The binder, an antibody Fv, covered a largely helical surface of Ycf54 from brown algae (Phaeophyceae). One stretch of this surface was rich in glutamate, while the other presented tryptophan and leucine among basic residues and ran into a loop bearing asparagines. All structures and binding outcomes here were predicted by computation, and none came from an experiment.

Target sequence: MDTPKCLTTYYFILASSDFLLVTEPVEEILRERVQHYRRIKKSTNFWLIRSPKFMESNQLVDLRGKVSKDCSAVVSLDKSFITWLKLRLNNVAVGSFVAPTDDITSPLASNFMV

Starting design: VH: QVQLQESGPGLVKPSETLSLTCTVSGFSISNANWHWVRQAPGKGLEWLGVIDDNGDTMYNTPFTSRLTISVDTSKNQFSLKLSSVTAADTAVYYCARQRGSYLDHWGQGTLVTVSS VL: EIVLTQSPDFQSVTPKEKVTITCRASQSVGSYLHWYQQKPDQSPKLLIKHASTLHSGIPSRFSGSGSGTDFTLTINSLEAEDAATYYCQQSGFEPVTFGQGTKLEIK

The predicted pose of the binder on its target:
């Protein structure tokens, strides 16, 4: 039978894909941070997700009505990092969700096809 | 047209709490992020912290136990409280608006002196 | 935290000359470095954002260059009103940090 899963809180910023991938140099910031984590031997705890599946969740119904349908997110386990990123970018939505749940079985899943 | 104005007591006794308010006019406080920066006499700029429209904050490491930044969207104001002050906290305190990742508007600054 | 080291700390300069000020970051901040001018008894004023983008209303004699760890602020044909302290600031990593400042005075 199913074993209870440990619930984890994920924090995120969310904006239109055009804003996060084209207009703002978000990938540059994230690339610099990956290089920094590598230098200090720290595992990456943030992810850029195109068309995140977690936005389909009932946990996020209020936020879903306020954003464009073509959105991307930066997700992290580190609330302080997400707070800093929100404060750096302006004009992005911020939120959190708990996963895994029946509603969000894969916290980093994307609807984007490569 | 955006203007930021710091206000609060210019003199604070050691061990007490320094309390300042920044009043924002010409711009909705809900549409940006807001910083406190200070400058001791003859010294450089020292970042204290930031608050967003949701009330989430980030503080410079030395101040995490003493600093509280808060926002009151109904008054278009944000505030700073720094507890247990010493003479080392004597400085000009600036509030500033963040656009993008830079501070594009600053208040005129207010000197706070910590003295018996 | 990221330490920003400016050079020089102080410079006495002649009007009409070209002045350069450098800022070095202790680790790469990409293009997330900004420059501020602070005239005596005034609040700081944004000059350059994202290493090289001139802020609205700033004279074109100011320019910025660099990325990663090494950044330069240039004043082409210095004017007397440019006597001020100049600060670099990074926003690539928490916490926000400033350089120690570079004071320019007119000879």
């Amino acid at each position: 039978m199913d074993t209870p899963k440990c619930l984890t809180t994920y924090y995120f910023i969310l904006a239109s894909s055009d804003f996060l991938l084209v207009t703002e140099p978000v990938e540059e910031i994230l690339r610099e941070r990956v290089q920094h984590y590598r230098r200090i031997k720290k595992s990456t705890n943030f992810w850029l997700i195109r068309s995140p599946k977690f936005m389909e969740s009932n946990q996020l119904v209020d936020l879903r009505g306020k954003v464009s349908k073509d959105c991307s997110a930066v997700v992290s386990l580190d609330k302080s990092f997400i707070t800093w990123l929100k404060l750096r970018l302006n004009n992005v939505a911020v939120g959190s969700f708990v996963a895994p749940t029946d509603d969000i079985t894969s916290p980093l899943a994307s609807n984007f096809m490569v | 047209q955006v203007q930021l104005q710091e206000s609060g007591p210019g003199l604070v006794k050691p061990s007490e709490t320094l309390s300042l308010t920044c009043t924002v006019s010409g711009f909705s406080i809900s549409n940006a992020n807001w910083h406190w920066v200070r400058q001791a006499p003859g010294k450089g700029l020292e970042w204290l912290g930031v608050i967003d429209d949701n009330g989430d904050t980030m503080y410079n490491t030395p101040f995490t136990s003493r600093l509280t930044i808060s926002v009151d969207t109904s008054k278009n104001q944000f505030s700073l409280k720094l507890s247990s002050v010493t003479a080392a906290d004597t400085a000009v305190y600036y509030c500033a608006r963040q656009r993008g990742s830079y501070l594009d508007h600053w208040g005129q600054g207010t000197l706070v002196t910590v003295s018996s | 935290e990221i330490v920003l080291t400016q050079s020089p700390d102080f410079q006495s300069v002649t009007p009409k000359e070209k002045v350069t000020i450098t800022c070095r970051a202790s680790q790469s901040v990409g293009s997330y470095l900004h420059w501020y001018q602070q005239k005596p008894d005034q609040s700081p004023k944004l000059l350059i954002k994202h290493a090289s983008t001139l802020h609205s209303g700033i004279p074109s004699r100011f320019s910025g260059s660099g990325s990663g760890t090494d950044f330069t602020l240039t004043i082409n044909s210095l004017e007397a009103e440019d006597a001020a302290t100049y600060y670099c600031q990074q926003s690539g990593f928490e916490p926000v940090t400033f350089g120690q400042g570079t004071k320019l005075e007119i000879k």

Binder residues carry H: for the heavy chain or L: for the light chain, and target residues have no prefix. Numbering is sequential along each chain.

In the starting design, H:V50 and H:M58 lay against L87, with H:M58 also reaching W84. H:D52 and H:D53 formed salt bridges with K86, while H:N33 and H:Q98 hydrogen-bonded to the nearby target backbone. L:Y32 rested on P25, I29 and R88, L:F93 covered E32, R33 and H36, and L:E94 paired with R33.

The first candidate combined H:M58R, L:S28K and L:F93H, and predicted binding was weaker. It put a charge where methionine had covered W84 and L87, replaced a serine bonded to E32, and made the ring beside R33 more polar. Lost hydrophobic packing may have mattered, but the complex could not be modelled reliably.

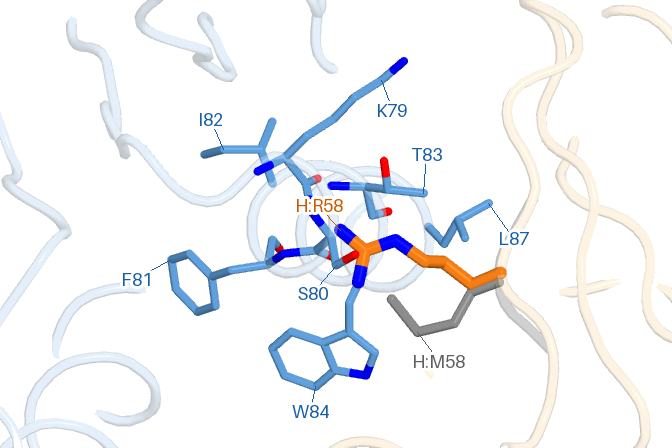
H:M58R is overlaid on the earlier pose near T83, W84 and L87, with the old side chain gray, the new one orange and target residues blue. These views use one predicted model apiece and draw its polar contacts as dashes; the discussion ignores those that don't recur across predictions.

Pairing H:N54M with L:F93N was also predicted to impair binding. H:N54 had made no lasting contact, so the loss of phenylalanine against E32, R33 and H36 was the more obvious suspect, although no dependable pose emerged to confirm it. The starting design remained the current lead.

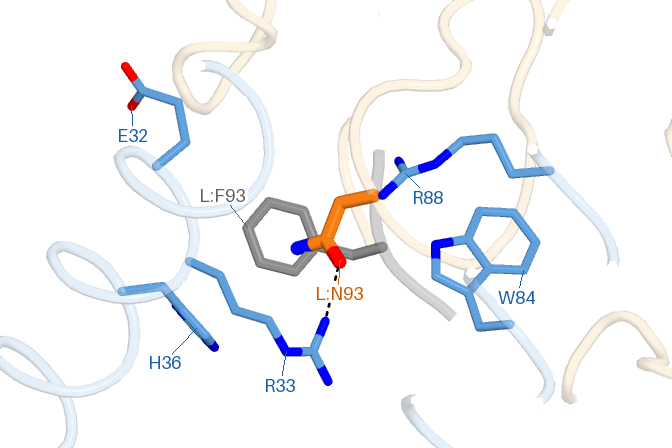
L:F93N is shown beside E32, R33 and H36.

With H:V50L, H:S101R and L:S28F, the modelled interaction got much weaker. Leucine may have crowded L87, arginine may have been repelled by R88, and phenylalanine could not reproduce the serine's hydrogen bond to E32. These were inferences from the old contacts, since the candidate's placement was uncertain.

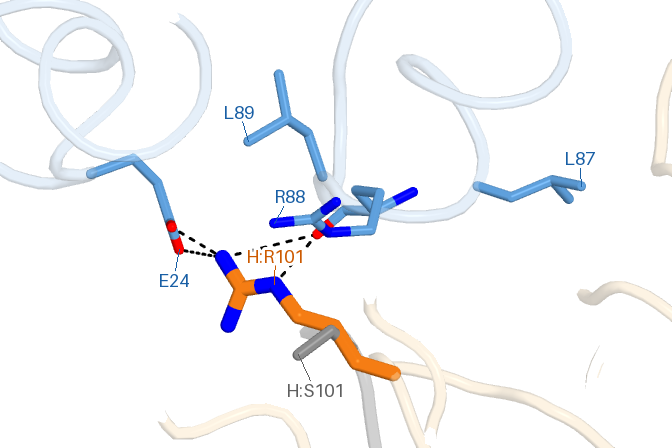
H:S101R is shown with E24, L87 and R88.

The swaps H:M58L and L:G92Y made predicted binding stronger. Leucine kept the contacts with W84 and L87 and added S80 and T83. Where glycine had only grazed the target, tyrosine lay against E32 and R88, and its backbone bonded to R88. The binder shifted, gaining a salt bridge from H:D56 to K79 but losing the H:N33 bonds to the target backbone. Fuller packing at either site plausibly outweighed that loss, and both swaps entered the current lead.

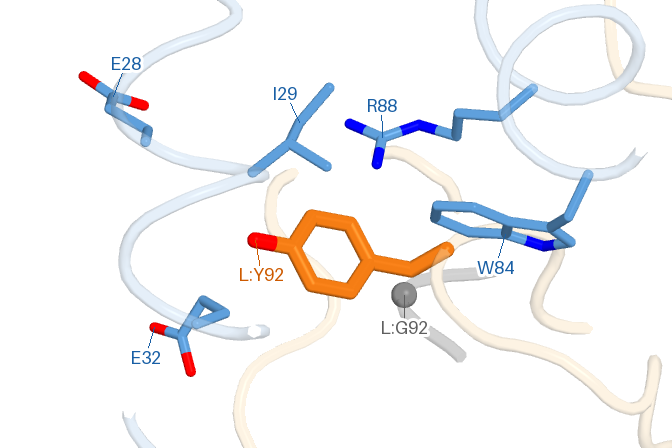
L:G92Y is shown among I29, E32, W84 and R88.

Predicted binding was far weaker after H:G100F and L:F93V, and neither was kept. The glycine had sat close to L87 and N90, perhaps leaving no room for a ring, while valine offered less surface to R33 and H36. No trustworthy structure was available to show either effect.

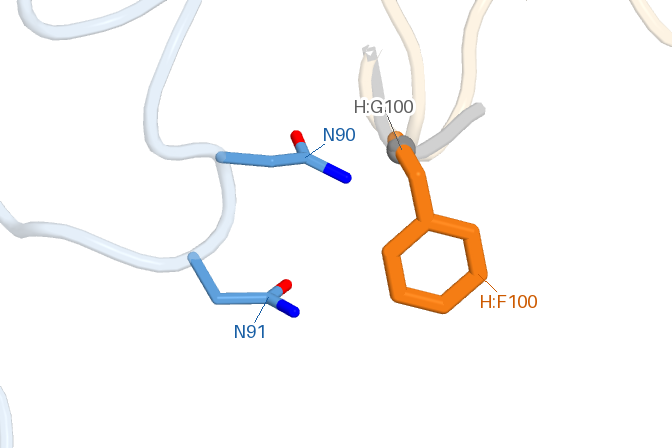
H:G100F is shown next to N90 and N91.

Together, H:A32S, H:N54D and L:Y92L were predicted to improve binding. H:D54 formed a salt bridge with K86, which asparagine had merely brushed, and H:S32 came just within reach of N90. L:L92 settled against I29 and E32, its backbone bond moving from R88 to W84. Meanwhile K86 gained H:D56 as a partner and lost H:D53. Both charge pairing and aliphatic packing could have helped, and this candidate became the current lead.

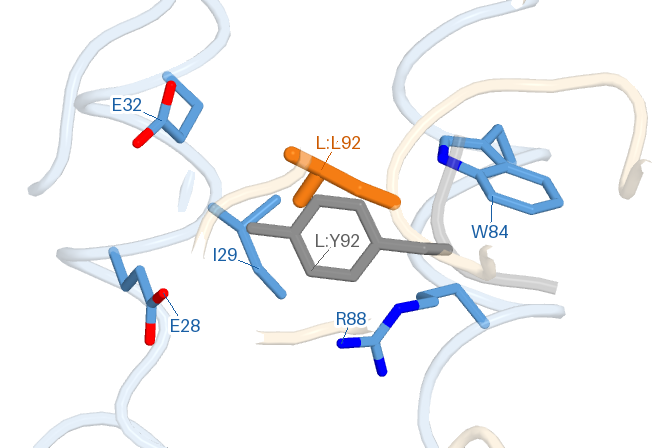
L:Y92L is shown with I29, E32, W84 and R88.

A candidate carrying H:S32D, H:S101A and L:Y32R left predicted binding about the same. Arginine exchanged some of the tyrosine's packing for salt bridges with E24 and E28, and H:D32 hydrogen-bonded to N90. However, the new positive charge sat close to R88, and H:A101 largely withdrew from that residue. Gains and costs may have cancelled, and the current lead stood.

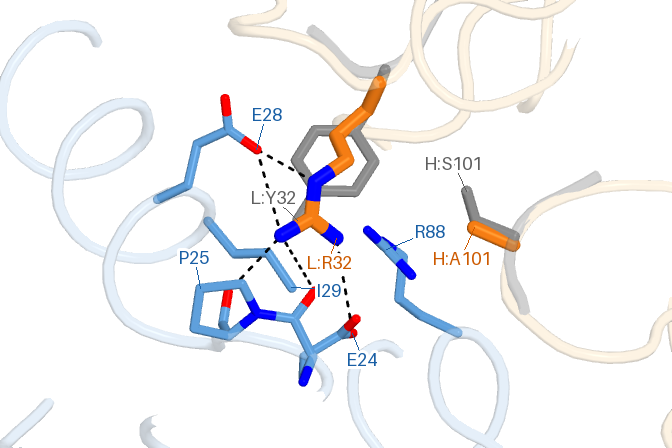
L:Y32R and H:S101A are shown with E24, P25, E28 and R88.

The modelled interaction became much weaker with H:S32R, H:V50Y and L:S91G. Two small side chains near N90 and L87 had become bulky, and glycine may have loosened a loop whose backbone bonded to R88. Without a reliable pose, crowding and flexibility remained conjectures.

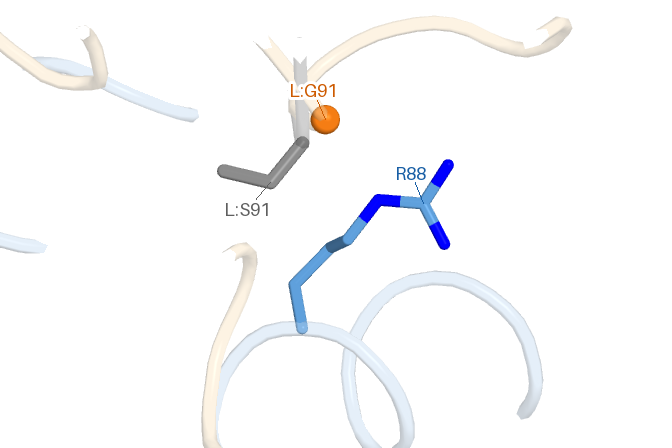
L:S91G is shown beside R88.

Next came L:T53I, L:S91V and L:F93G, which strengthened predicted binding. L:I53 made no stable contact, L:V91 retained the backbone bond to R88, and L:G93 gave up the ring's packing against R33 and H36. These local changes did not explain the gain. The binder also moved, however, letting H:S32 bond to N90 and H:N33 engage both N90 and the K86 backbone, at the cost of contacts including the H:D56 bridge to K86. Removing the ring may have allowed this resettling, though no candidate isolated it. All three swaps joined the current lead.

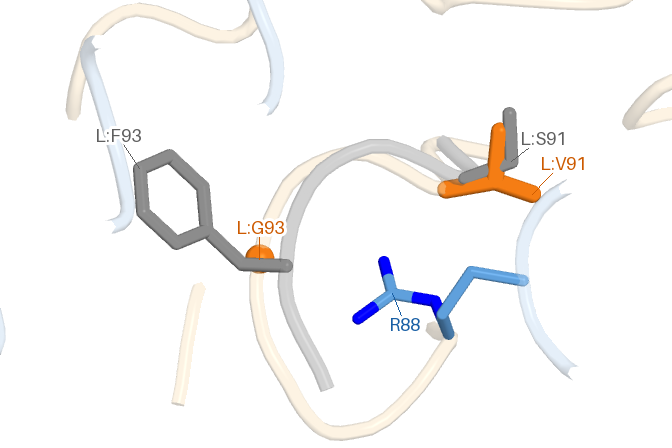
L:F93G and L:S91V are shown near R88, with the old binder overlaid on the new pose.

H:N31P, H:S32T and H:Q98L were predicted to impair binding severely. Glutamine had hydrogen-bonded to the backbone of L87 and R88, which a leucine side chain cannot do, and H:L98 hardly met the target. H:T32 lost the serine's bond to N90, while H:P31 stayed peripheral. The H:G100 bond to N91 also disappeared, suggesting that the polar network around this target loop had come apart.

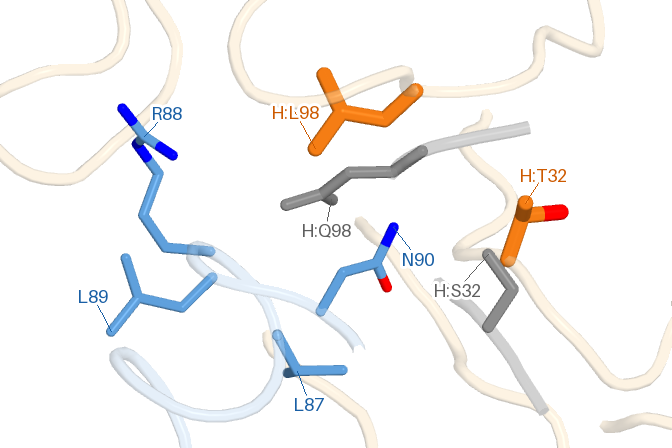
H:Q98L and H:S32T are shown with L87, R88 and N90.

Combining L:S31T with L:L92G made the modelled interaction far weaker. Threonine preserved the serine's hydrogen bonding to E28, whereas glycine lost the leucine's packing across E28, I29 and E32 along with its backbone bond to R88. The missing leucine was therefore the likelier cause.

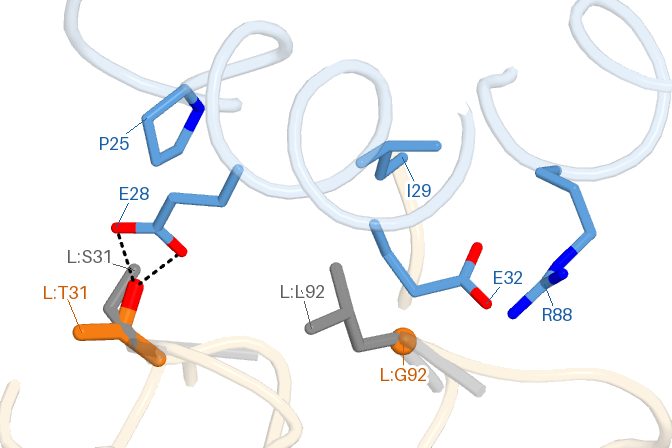
L:L92G and L:S31T are shown with E28, I29, E32 and R88.

For H:V50F, H:D53W and L:L92H, predicted binding was much weaker. Phenylalanine reached T83 as well as L87, tryptophan replaced a salt bridge to K86 with packing on K86 and V94, and histidine traded the leucine's packing for hydrogen bonds to E32 and R88. The binder shifted, and H:N33 lost its contacts with the L87 backbone and N90. The new interactions apparently did not repay those displaced.

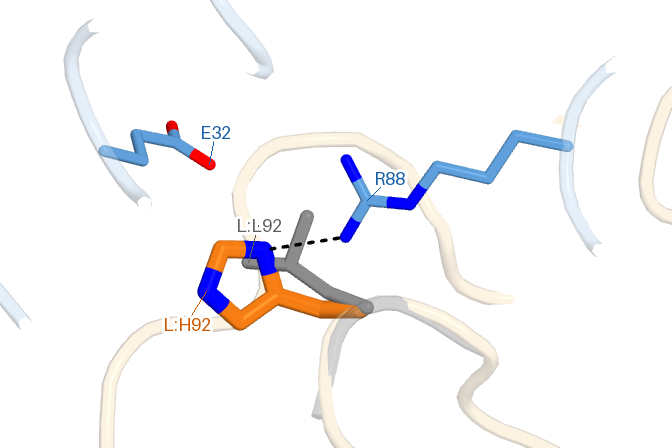
L:L92H is shown with E32 and R88, with the old binder overlaid on the new pose.

Introducing H:S32A, H:L58F and L:Y32R greatly weakened the modelled interaction. Alanine removed the hydroxyl bonded to N90, phenylalanine added bulk against W84 and L87, and arginine replaced a ring spanning E24, P25, E28 and I29. No convincing pose resulted. Because L:Y32R had been tolerated in an earlier combination, it could not simply be blamed here.

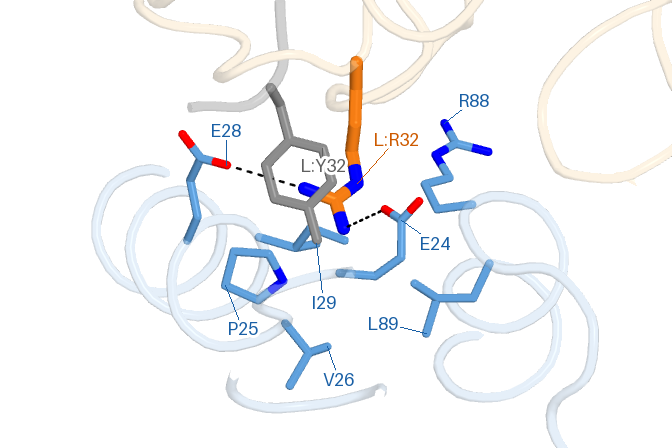
L:Y32R is shown among E24, P25, E28 and I29.

Predicted binding was essentially unchanged by H:D54N, H:L58E and L:E94D. The H:D54 bridge to K86 and the leucine's contacts with W84 and L87 were lost. In return, H:E58 paired with R88, and L:D94 paired with R33 and R88 while still bonding to W84. The new salt bridges seemed to compensate, but the swaps were not carried forward.

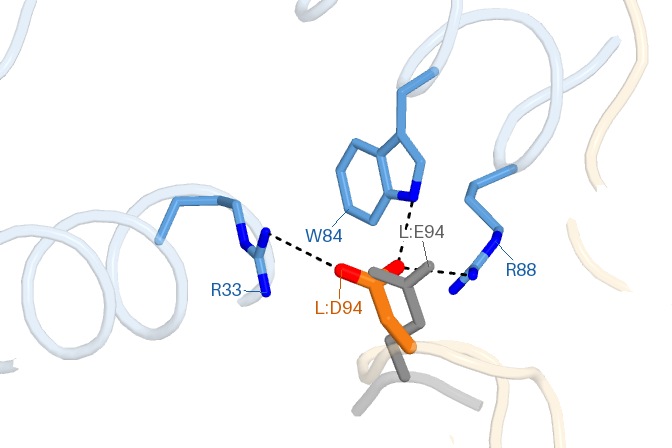
L:E94D is shown with R33, W84 and R88.

With H:S32Y, H:N33S and L:Y32F, predicted binding became far weaker. H:Y32 lost the bond to N90, and the shorter H:S33 no longer bonded to the backbone of K86 and L87. L:F32 kept most of the ring's packing but lacked the hydroxyl that had bonded to the P25 backbone. Each swap removed hydrogen bonding, so any of them could have contributed.

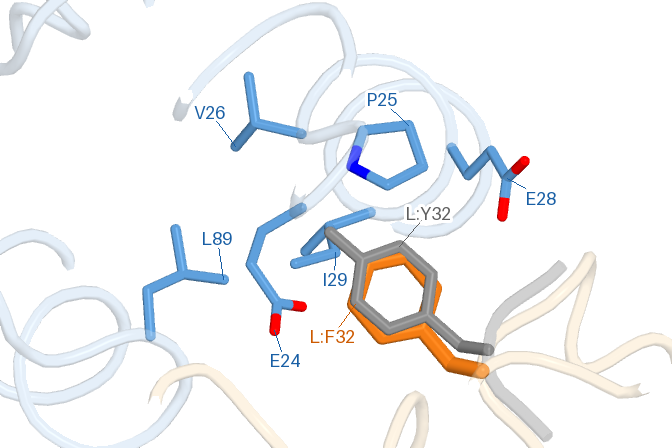
L:Y32F is shown with E24, P25, E28 and I29.

The best design was the ninth candidate, with a confidently modelled interface and much stronger predicted binding than the start. It carried H:A32S, H:N54D, H:M58L, L:T53I, L:S91V, L:G92L and L:F93G.

Final design: VH: QVQLQESGPGLVKPSETLSLTCTVSGFSISNSNWHWVRQAPGKGLEWLGVIDDDGDTLYNTPFTSRLTISVDTSKNQFSLKLSSVTAADTAVYYCARQRGSYLDHWGQGTLVTVSS VL: EIVLTQSPDFQSVTPKEKVTITCRASQSVGSYLHWYQQKPDQSPKLLIKHASILHSGIPSRFSGSGSGTDFTLTINSLEAEDAATYYCQQVLGEPVTFGQGTKLEIK

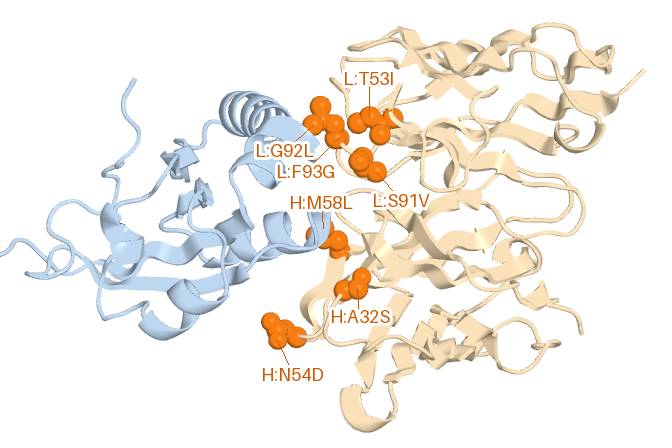
The final complex is shown with the target pale blue, the binder pale orange and the side chains that differ from the start as orange spheres.

Overall, the predictions favored a heavy chain that met K86 with aspartates at H:52, H:53 and H:54, and that offered hydrogen bonds from H:S32, H:N33 and H:Q98 to the stretch from K86 to N90, with glycine at H:100. Modest aliphatic side chains at H:50 and H:58 suited the patch around L87, although glutamate at H:58 was tolerated in a combination that paired it with R88. On the light chain, they favored leucine at L:92 against I29 and E32, tyrosine at L:32 over P25, a small hydroxyl side chain at L:31 for E28, and glycine at L:93 alongside L:V91.

Weaker predicted binding accompanied larger residues at H:50, a ring at H:100, glycine or histidine in place of L:L92, and loss of the amides that bonded to the target backbone. Since swaps always came in groups, these preferences were best supported in combination: acidic partners for K86, polar side chains for the exposed backbone and N90, and moderately sized hydrophobic residues against the helices.